# Designing a minibinder against a DUF2255 family protein

The target is a DUF2255 family protein from Chloroflexota, possibly a single domain of it.

Target sequence: MKRFTEDQLQHLSHMKTVVIETRLSSHARSHSTPIWVVVEDGDVYIRSYRGQAGRWYQEITAFPSAVLHLNREQLAIRAIRVTDEATITRVSQALLQKYPTSSSSYAESMVRDEVVGTTLRLEPASLSWATDPEERKIPSKSFSPEE

Its site combines exposed strands, including Val19 and Pro34, an aromatic patch of Trp36, Tyr49 and Tyr106, and loops carrying Arg50 and Ser102. A 65-residue minibinder meets it mainly through two helices and the loop after them.

Starting binder sequence: QNLASRLPTEGFFKVLDFLEENGVSEDEQIEVQFEIMKASEDIELSEEQLQAILKQFGLEFDFNQ

All structures and binding effects here come from computation, and none has been measured. Each design makes one substitution in the incumbent, the best binder so far.

## Design 1: Phe13Leu

Binder Phe13, in helix 1, packs against target Met15, Val18, Val19, His69, Leu70 and Asn71. Would you expect Phe13Leu to help the binder engage the target?

Result: No, it should hinder engagement, and the incumbent stays. Leucine keeps only target Asn71, probably because it cannot span the surface the ring covers.

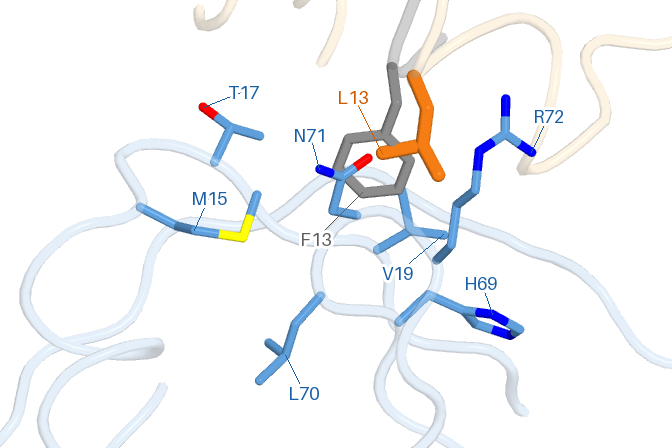
Phe13Leu near target Met15, Val19, His69 and Asn71, with the old side chain gray, the new one orange and target residues blue. In every panel, a dashed line is a polar contact in that particular model; a bond that most other predictions lack is treated as absent in the text.

## Design 2: Asp42Ser

Binder Asp42, in the loop after helix 2, forms a salt bridge with target Arg50. In which direction does Asp42Ser move predicted binding?

Result: Neither way, so it is not kept. Serine hydrogen-bonds to target Arg50, which may compensate for the lost charge pairing.

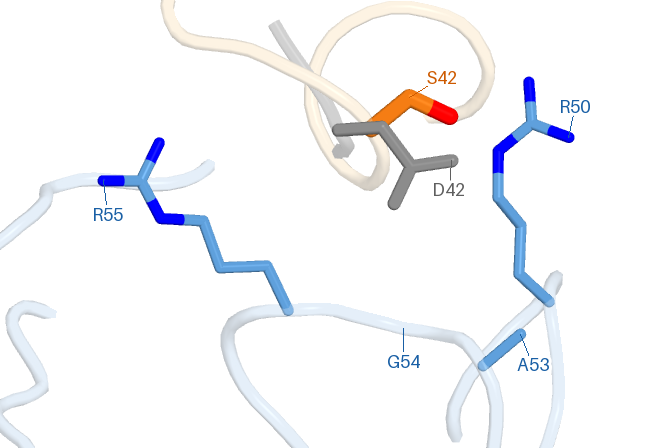
Asp42Ser beside target Arg50 and Arg55.

## Design 3: Asp27Asn

Binder Asp27, in helix 2, rests on target Thr101 and hydrogen-bonds to target Ser102, including its backbone. Is binding enhanced by Asp27Asn?

Result: No, predicted binding is essentially unaltered, and aspartate stays. Asparagine only grazes this loop, suggesting that those hydrogen bonds are dispensable here.

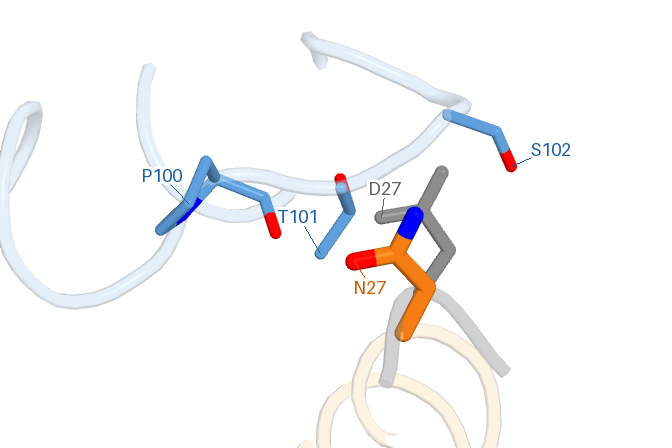
Asp27Asn beside target Pro100, Thr101 and Ser102.

## Design 4: Glu35Val

Binder Glu35, in helix 2, just brushes target Tyr106. Should Glu35Val be considered a gain-of-binding variant?

Result: No, it is predicted to be neutral and is set aside. Valine makes no lasting target contact, but there was probably little to lose.

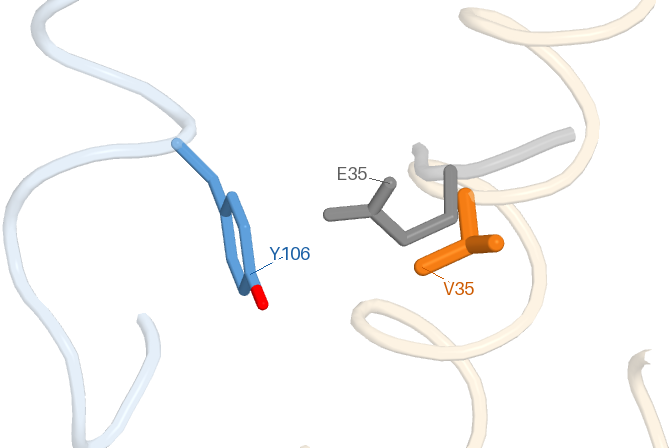
Glu35Val near target Tyr106.

## Design 5: Glu26Gln

Binder Glu26, in helix 2, lies against target Lys16. Would you expect Glu26Gln to help engagement?

Result: No, modelled engagement seems unaffected, and the incumbent stands. Glutamine hardly reaches the lysine, so neither that contact nor the negative charge appears essential.

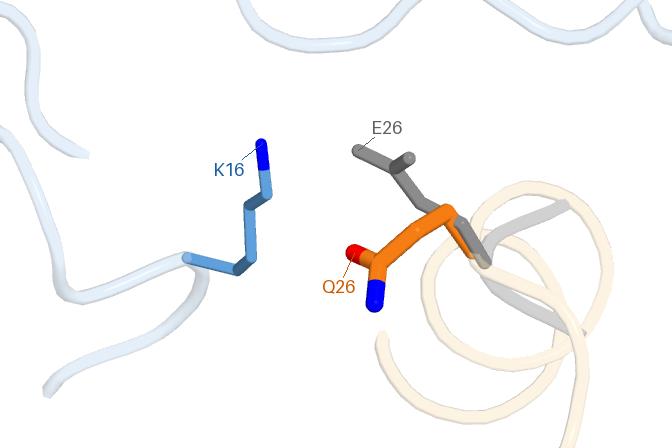
Glu26Gln beside target Lys16.

## Design 6: Glu41Ile

Binder Glu41, just after helix 2, packs against target Thr33, Arg50 and Trp56, hydrogen-bonding to Trp56 and the Arg50 backbone. Which way does Glu41Ile shift predicted binding?

Result: Downward: it deteriorates, so glutamate stays. Isoleucine packs against target Tyr49 and Arg50 without those hydrogen bonds. A branched hydrocarbon may suit this partly polar spot poorly.

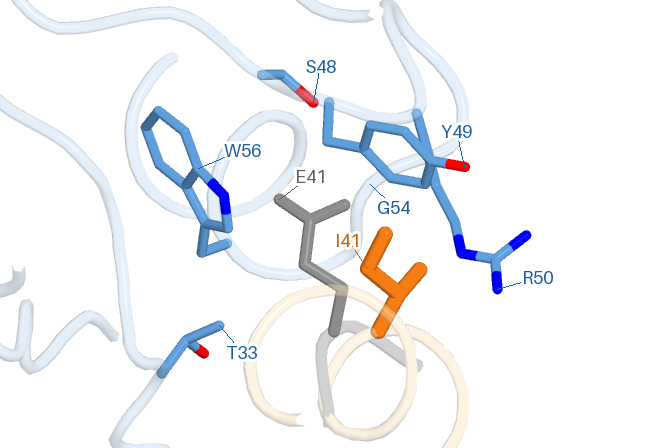
Glu41Ile among target Thr33, Tyr49, Arg50 and Trp56.

## Design 7: Gln33Ile

Binder Gln33, in helix 2, touches and hydrogen-bonds to target Thr17. Does Gln33Ile enhance binding?

Result: No, computed binding is much the same, and it is not adopted. Isoleucine still packs on target Thr17 and the binder shifts position, so the hydrogen bond seems optional.

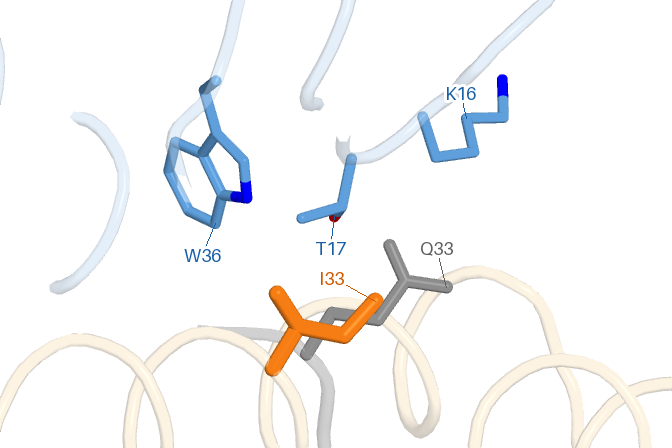
Gln33Ile near target Lys16, Thr17 and Trp36.

## Design 8: Glu26Trp

Binder Glu26 has target Lys16 as its packing partner. Is Glu26Trp a gain-of-binding variant?

Result: No, predicted binding is neutral, and the incumbent remains. Tryptophan packs against target Lys16 and Pro100 and hydrogen-bonds to the Pro100 backbone. Added contacts need not improve a design.

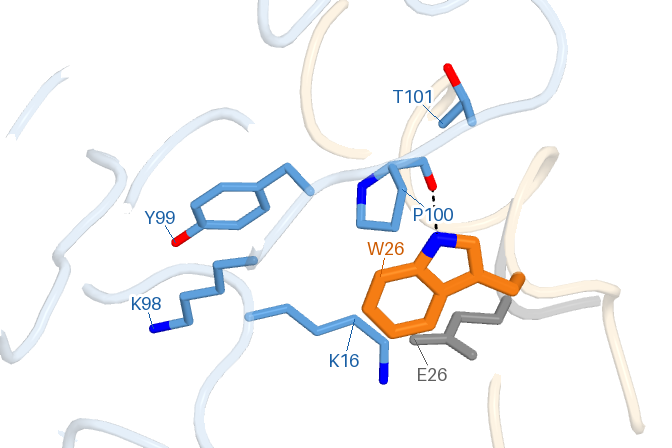
Glu26Trp near target Lys16 and Pro100.

## Design 9: Glu35Ser

Binder Glu35 makes only glancing contact with target Tyr106. Would you expect Glu35Ser to help engagement?

Result: No, engagement should be unaffected, so it is dropped. Like valine, serine finds no stable target partner, suggesting a peripheral position.

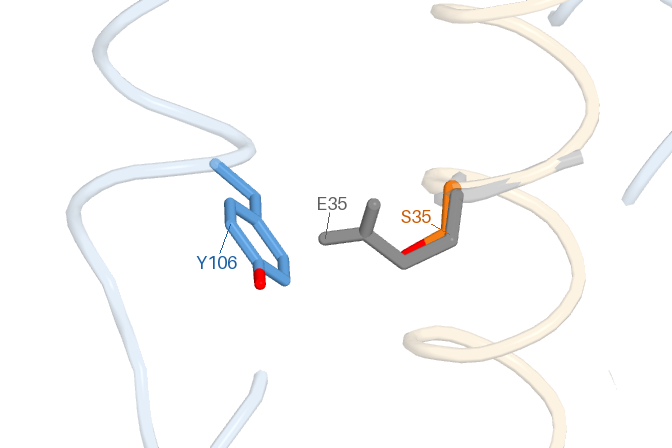
Glu35Ser near target Tyr106.

## Design 10: Glu41Gln

Binder Glu41 touches target Thr33 and hydrogen-bonds to target Trp56 and the Arg50 backbone. In which direction does Glu41Gln move predicted binding?

Result: Upward: it improves, and this design becomes the incumbent. Glutamine loses those bonds and packs against target Tyr49 and Arg50, just as isoleucine does, so contacts do not explain their opposite outcomes. Perhaps an uncharged but polar side chain is easiest to accommodate here.

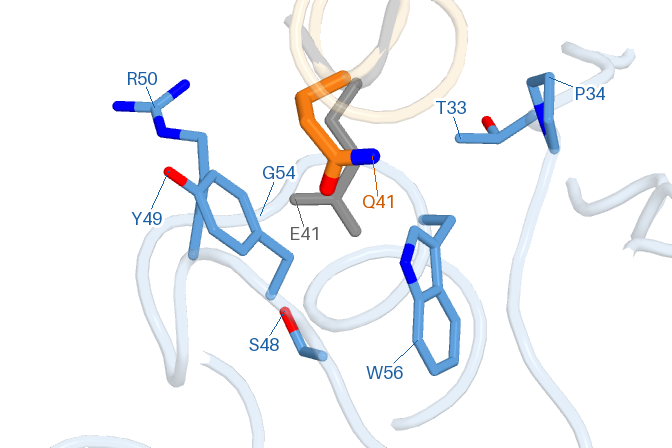
Glu41Gln among target Thr33, Tyr49, Arg50 and Trp56.

## Design 11: Phe34Tyr

Binder Phe34, in helix 2, sits against target Trp36, Tyr49 and Tyr106. Is binding enhanced by Phe34Tyr?

Result: No, predicted binding is diminished, and phenylalanine stays. Tyrosine keeps these partners and hydrogen-bonds to target Ser109, while binder Asp27 loses a hydrogen bond to target Ser102. Burying a hydroxyl in this aromatic patch may cost more than the new bond repays.

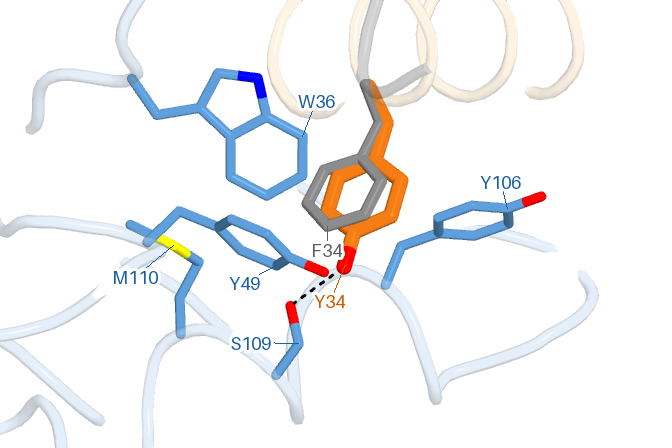
Phe34Tyr among target Trp36, Tyr49, Tyr106 and Ser109.

## Design 12: Gln1Met

Binder Gln1, at the N-terminus, has no persistent target contact. Should Gln1Met count as a gain-of-binding variant?

Result: No, it is computed to be neutral and is not kept. Methionine finds no partner either.

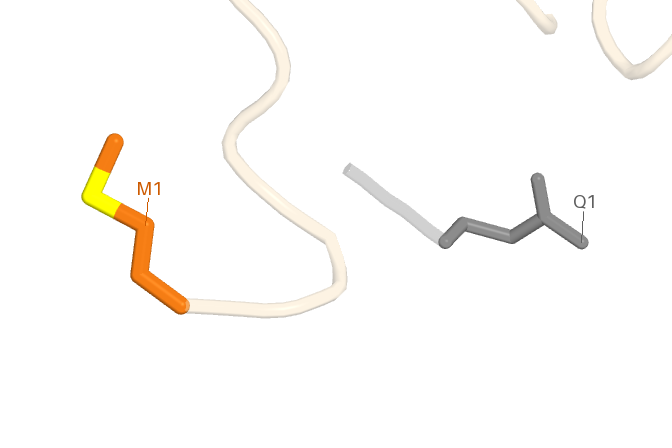
Gln1Met, with the old binder laid onto the new pose and no target residue close enough to draw.

## Design 13: Phe13Tyr

In the incumbent, binder Phe13 contacts target Met15, Val19, His69, Leu70 and Asn71. Would you expect Phe13Tyr to help engagement?

Result: No, it should hinder engagement, so the incumbent holds. Tyrosine hydrogen-bonds to the backbone of target His69 and Asn71 but loses Met15 and Leu70. As with leucine, reduced hydrophobic packing is the likely cost.

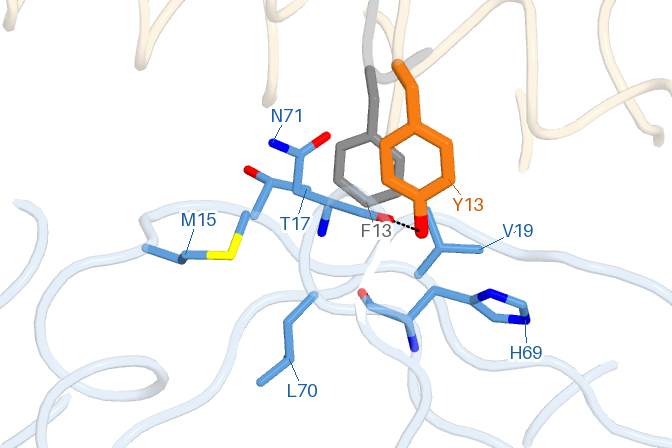
Phe13Tyr near target Met15, Val19, His69, Leu70 and Asn71.

## Design 14: Glu31Lys

Binder Glu31, in helix 2, leans on target Tyr106. Which way does Glu31Lys shift predicted binding?

Result: Upward: it improves, and Lys31 joins Gln41 in the new incumbent. Lysine keeps target Tyr106, reaches Thr101 and hydrogen-bonds to Ser102, against which binder Asp27 now also packs. The long chain and its amine, a hydrogen-bond donor, probably suit this hydroxyl-rich loop.

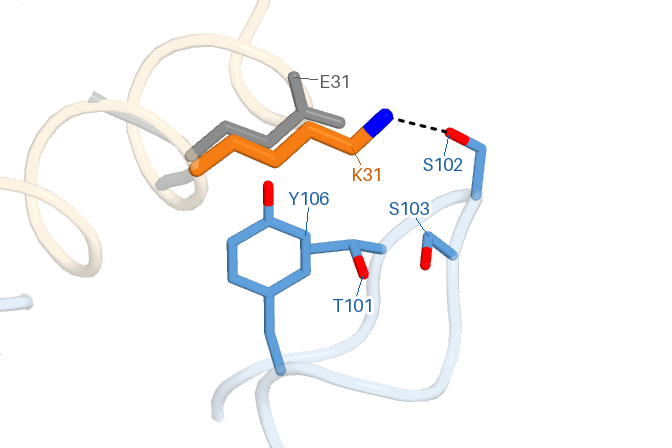
Glu31Lys beside target Thr101, Ser102 and Tyr106.

## Design 15: Asp27Ile

Binder Asp27 now packs against target Thr101 and Ser102 and hydrogen-bonds to the serine. Does Asp27Ile enhance binding?

Result: No, predicted binding is greatly diminished, and aspartate stays. The variant cannot be placed reliably on the target, so its contacts are unknown. Since asparagine was tolerated, though before Lys31 arrived, branched hydrophobic bulk against a polar loop is a likelier cause than lost bonds alone.

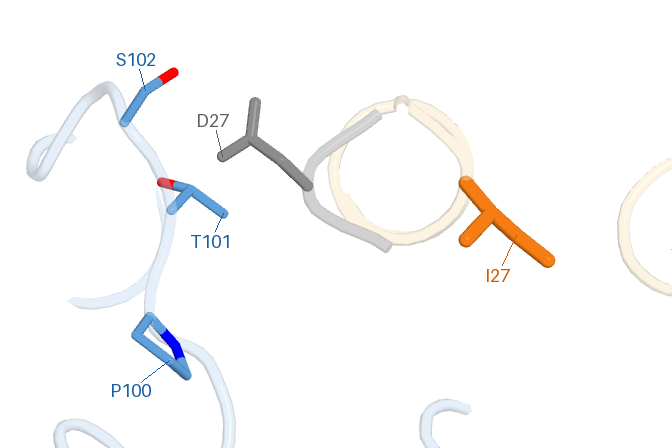
Asp27Ile laid onto the earlier design's pose, near target Pro100, Thr101 and Ser102.

## Design 16: Gln1Met

Binder Gln1 still lacks a regular target partner. With Lys31 present, is Gln1Met a gain-of-binding variant?

Result: No, predicted binding is again neutral, and glutamine remains. Methionine likewise forms no lasting contact.

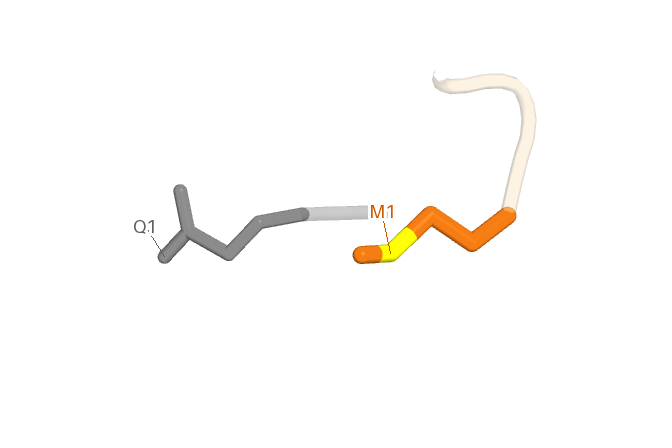
Gln1Met, with the old binder superposed on the new pose and no target residue within drawing range.

## Design 17: Asn2Ser

Binder Asn2, in the N-terminal loop, makes no consistent target contact. Would you expect Asn2Ser to help engagement?

Result: No, modelled engagement seems unaffected, and the incumbent stands. Serine also stays unengaged, which probably explains the indifference.

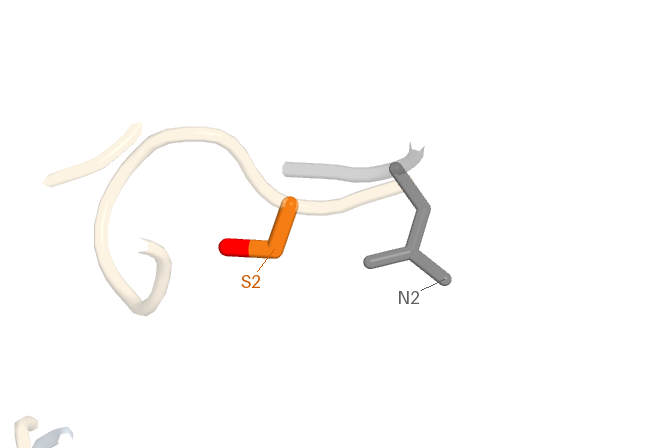
Asn2Ser, with the old binder laid onto the new pose and no target residue near enough to show.

## Design 18: Pro8Phe

Binder Pro8, in helix 1, only skims target Ser32. In which direction does Pro8Phe move predicted binding?

Result: Sharply upward, and this design becomes the incumbent. Phenylalanine packs against target Ser32 and Pro34. Binder Gln1 now engages target Glu21 and Ser32, and binder Asn2 meets target Arg29, although binder Met37 and Ser40 lose some packing. The ring probably covers underused surface, and removing proline may also relax the helix.

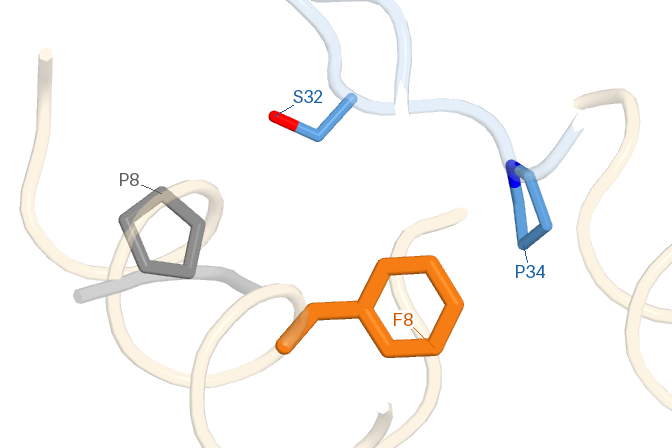
Pro8Phe beside target Ser32 and Pro34.

## What this target wants from a binder

The best design carries Pro8Phe, Glu31Lys and Glu41Gln. It is predicted to bind far better than the starting binder, with a confidently modelled interface.

Final binder sequence: QNLASRLFTEGFFKVLDFLEENGVSEDEQIKVQFEIMKASQDIELSEEQLQAILKQFGLEFDFNQ

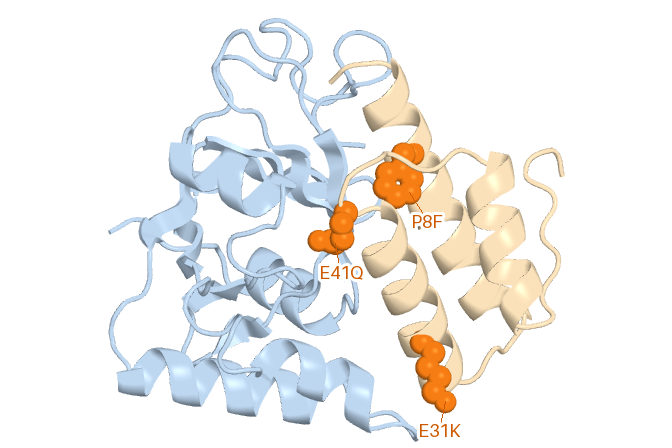
The final complex, with the target pale blue, the binder pale orange and side chains that differ from the start as orange spheres.

The predictions favor phenylalanine at three binder positions: 8 against target Ser32 and Pro34, 13 against the surface around target Met15, Val19 and Leu70, and 34 in the target's aromatic patch. Binder Phe12 and Met37 also pack on the target's strands, but were never varied.

Around these rings, the predictions favor polar binder side chains: a small one at 27 and lysine at 31 facing the target's Ser102 loop, and glutamine at 41 beside target Tyr49 and Arg50. Binder positions 26, 33, 35 and 42 tolerate the substitutions tried. So do 1 and 2, though they were tested only before they engaged the target.

The substitutions to avoid, by these predictions, are leucine at 13, tyrosine at 13 or 34, and isoleucine at 41 or especially 27. A new hydrogen bond is no guarantee of improvement, as both tyrosine variants show.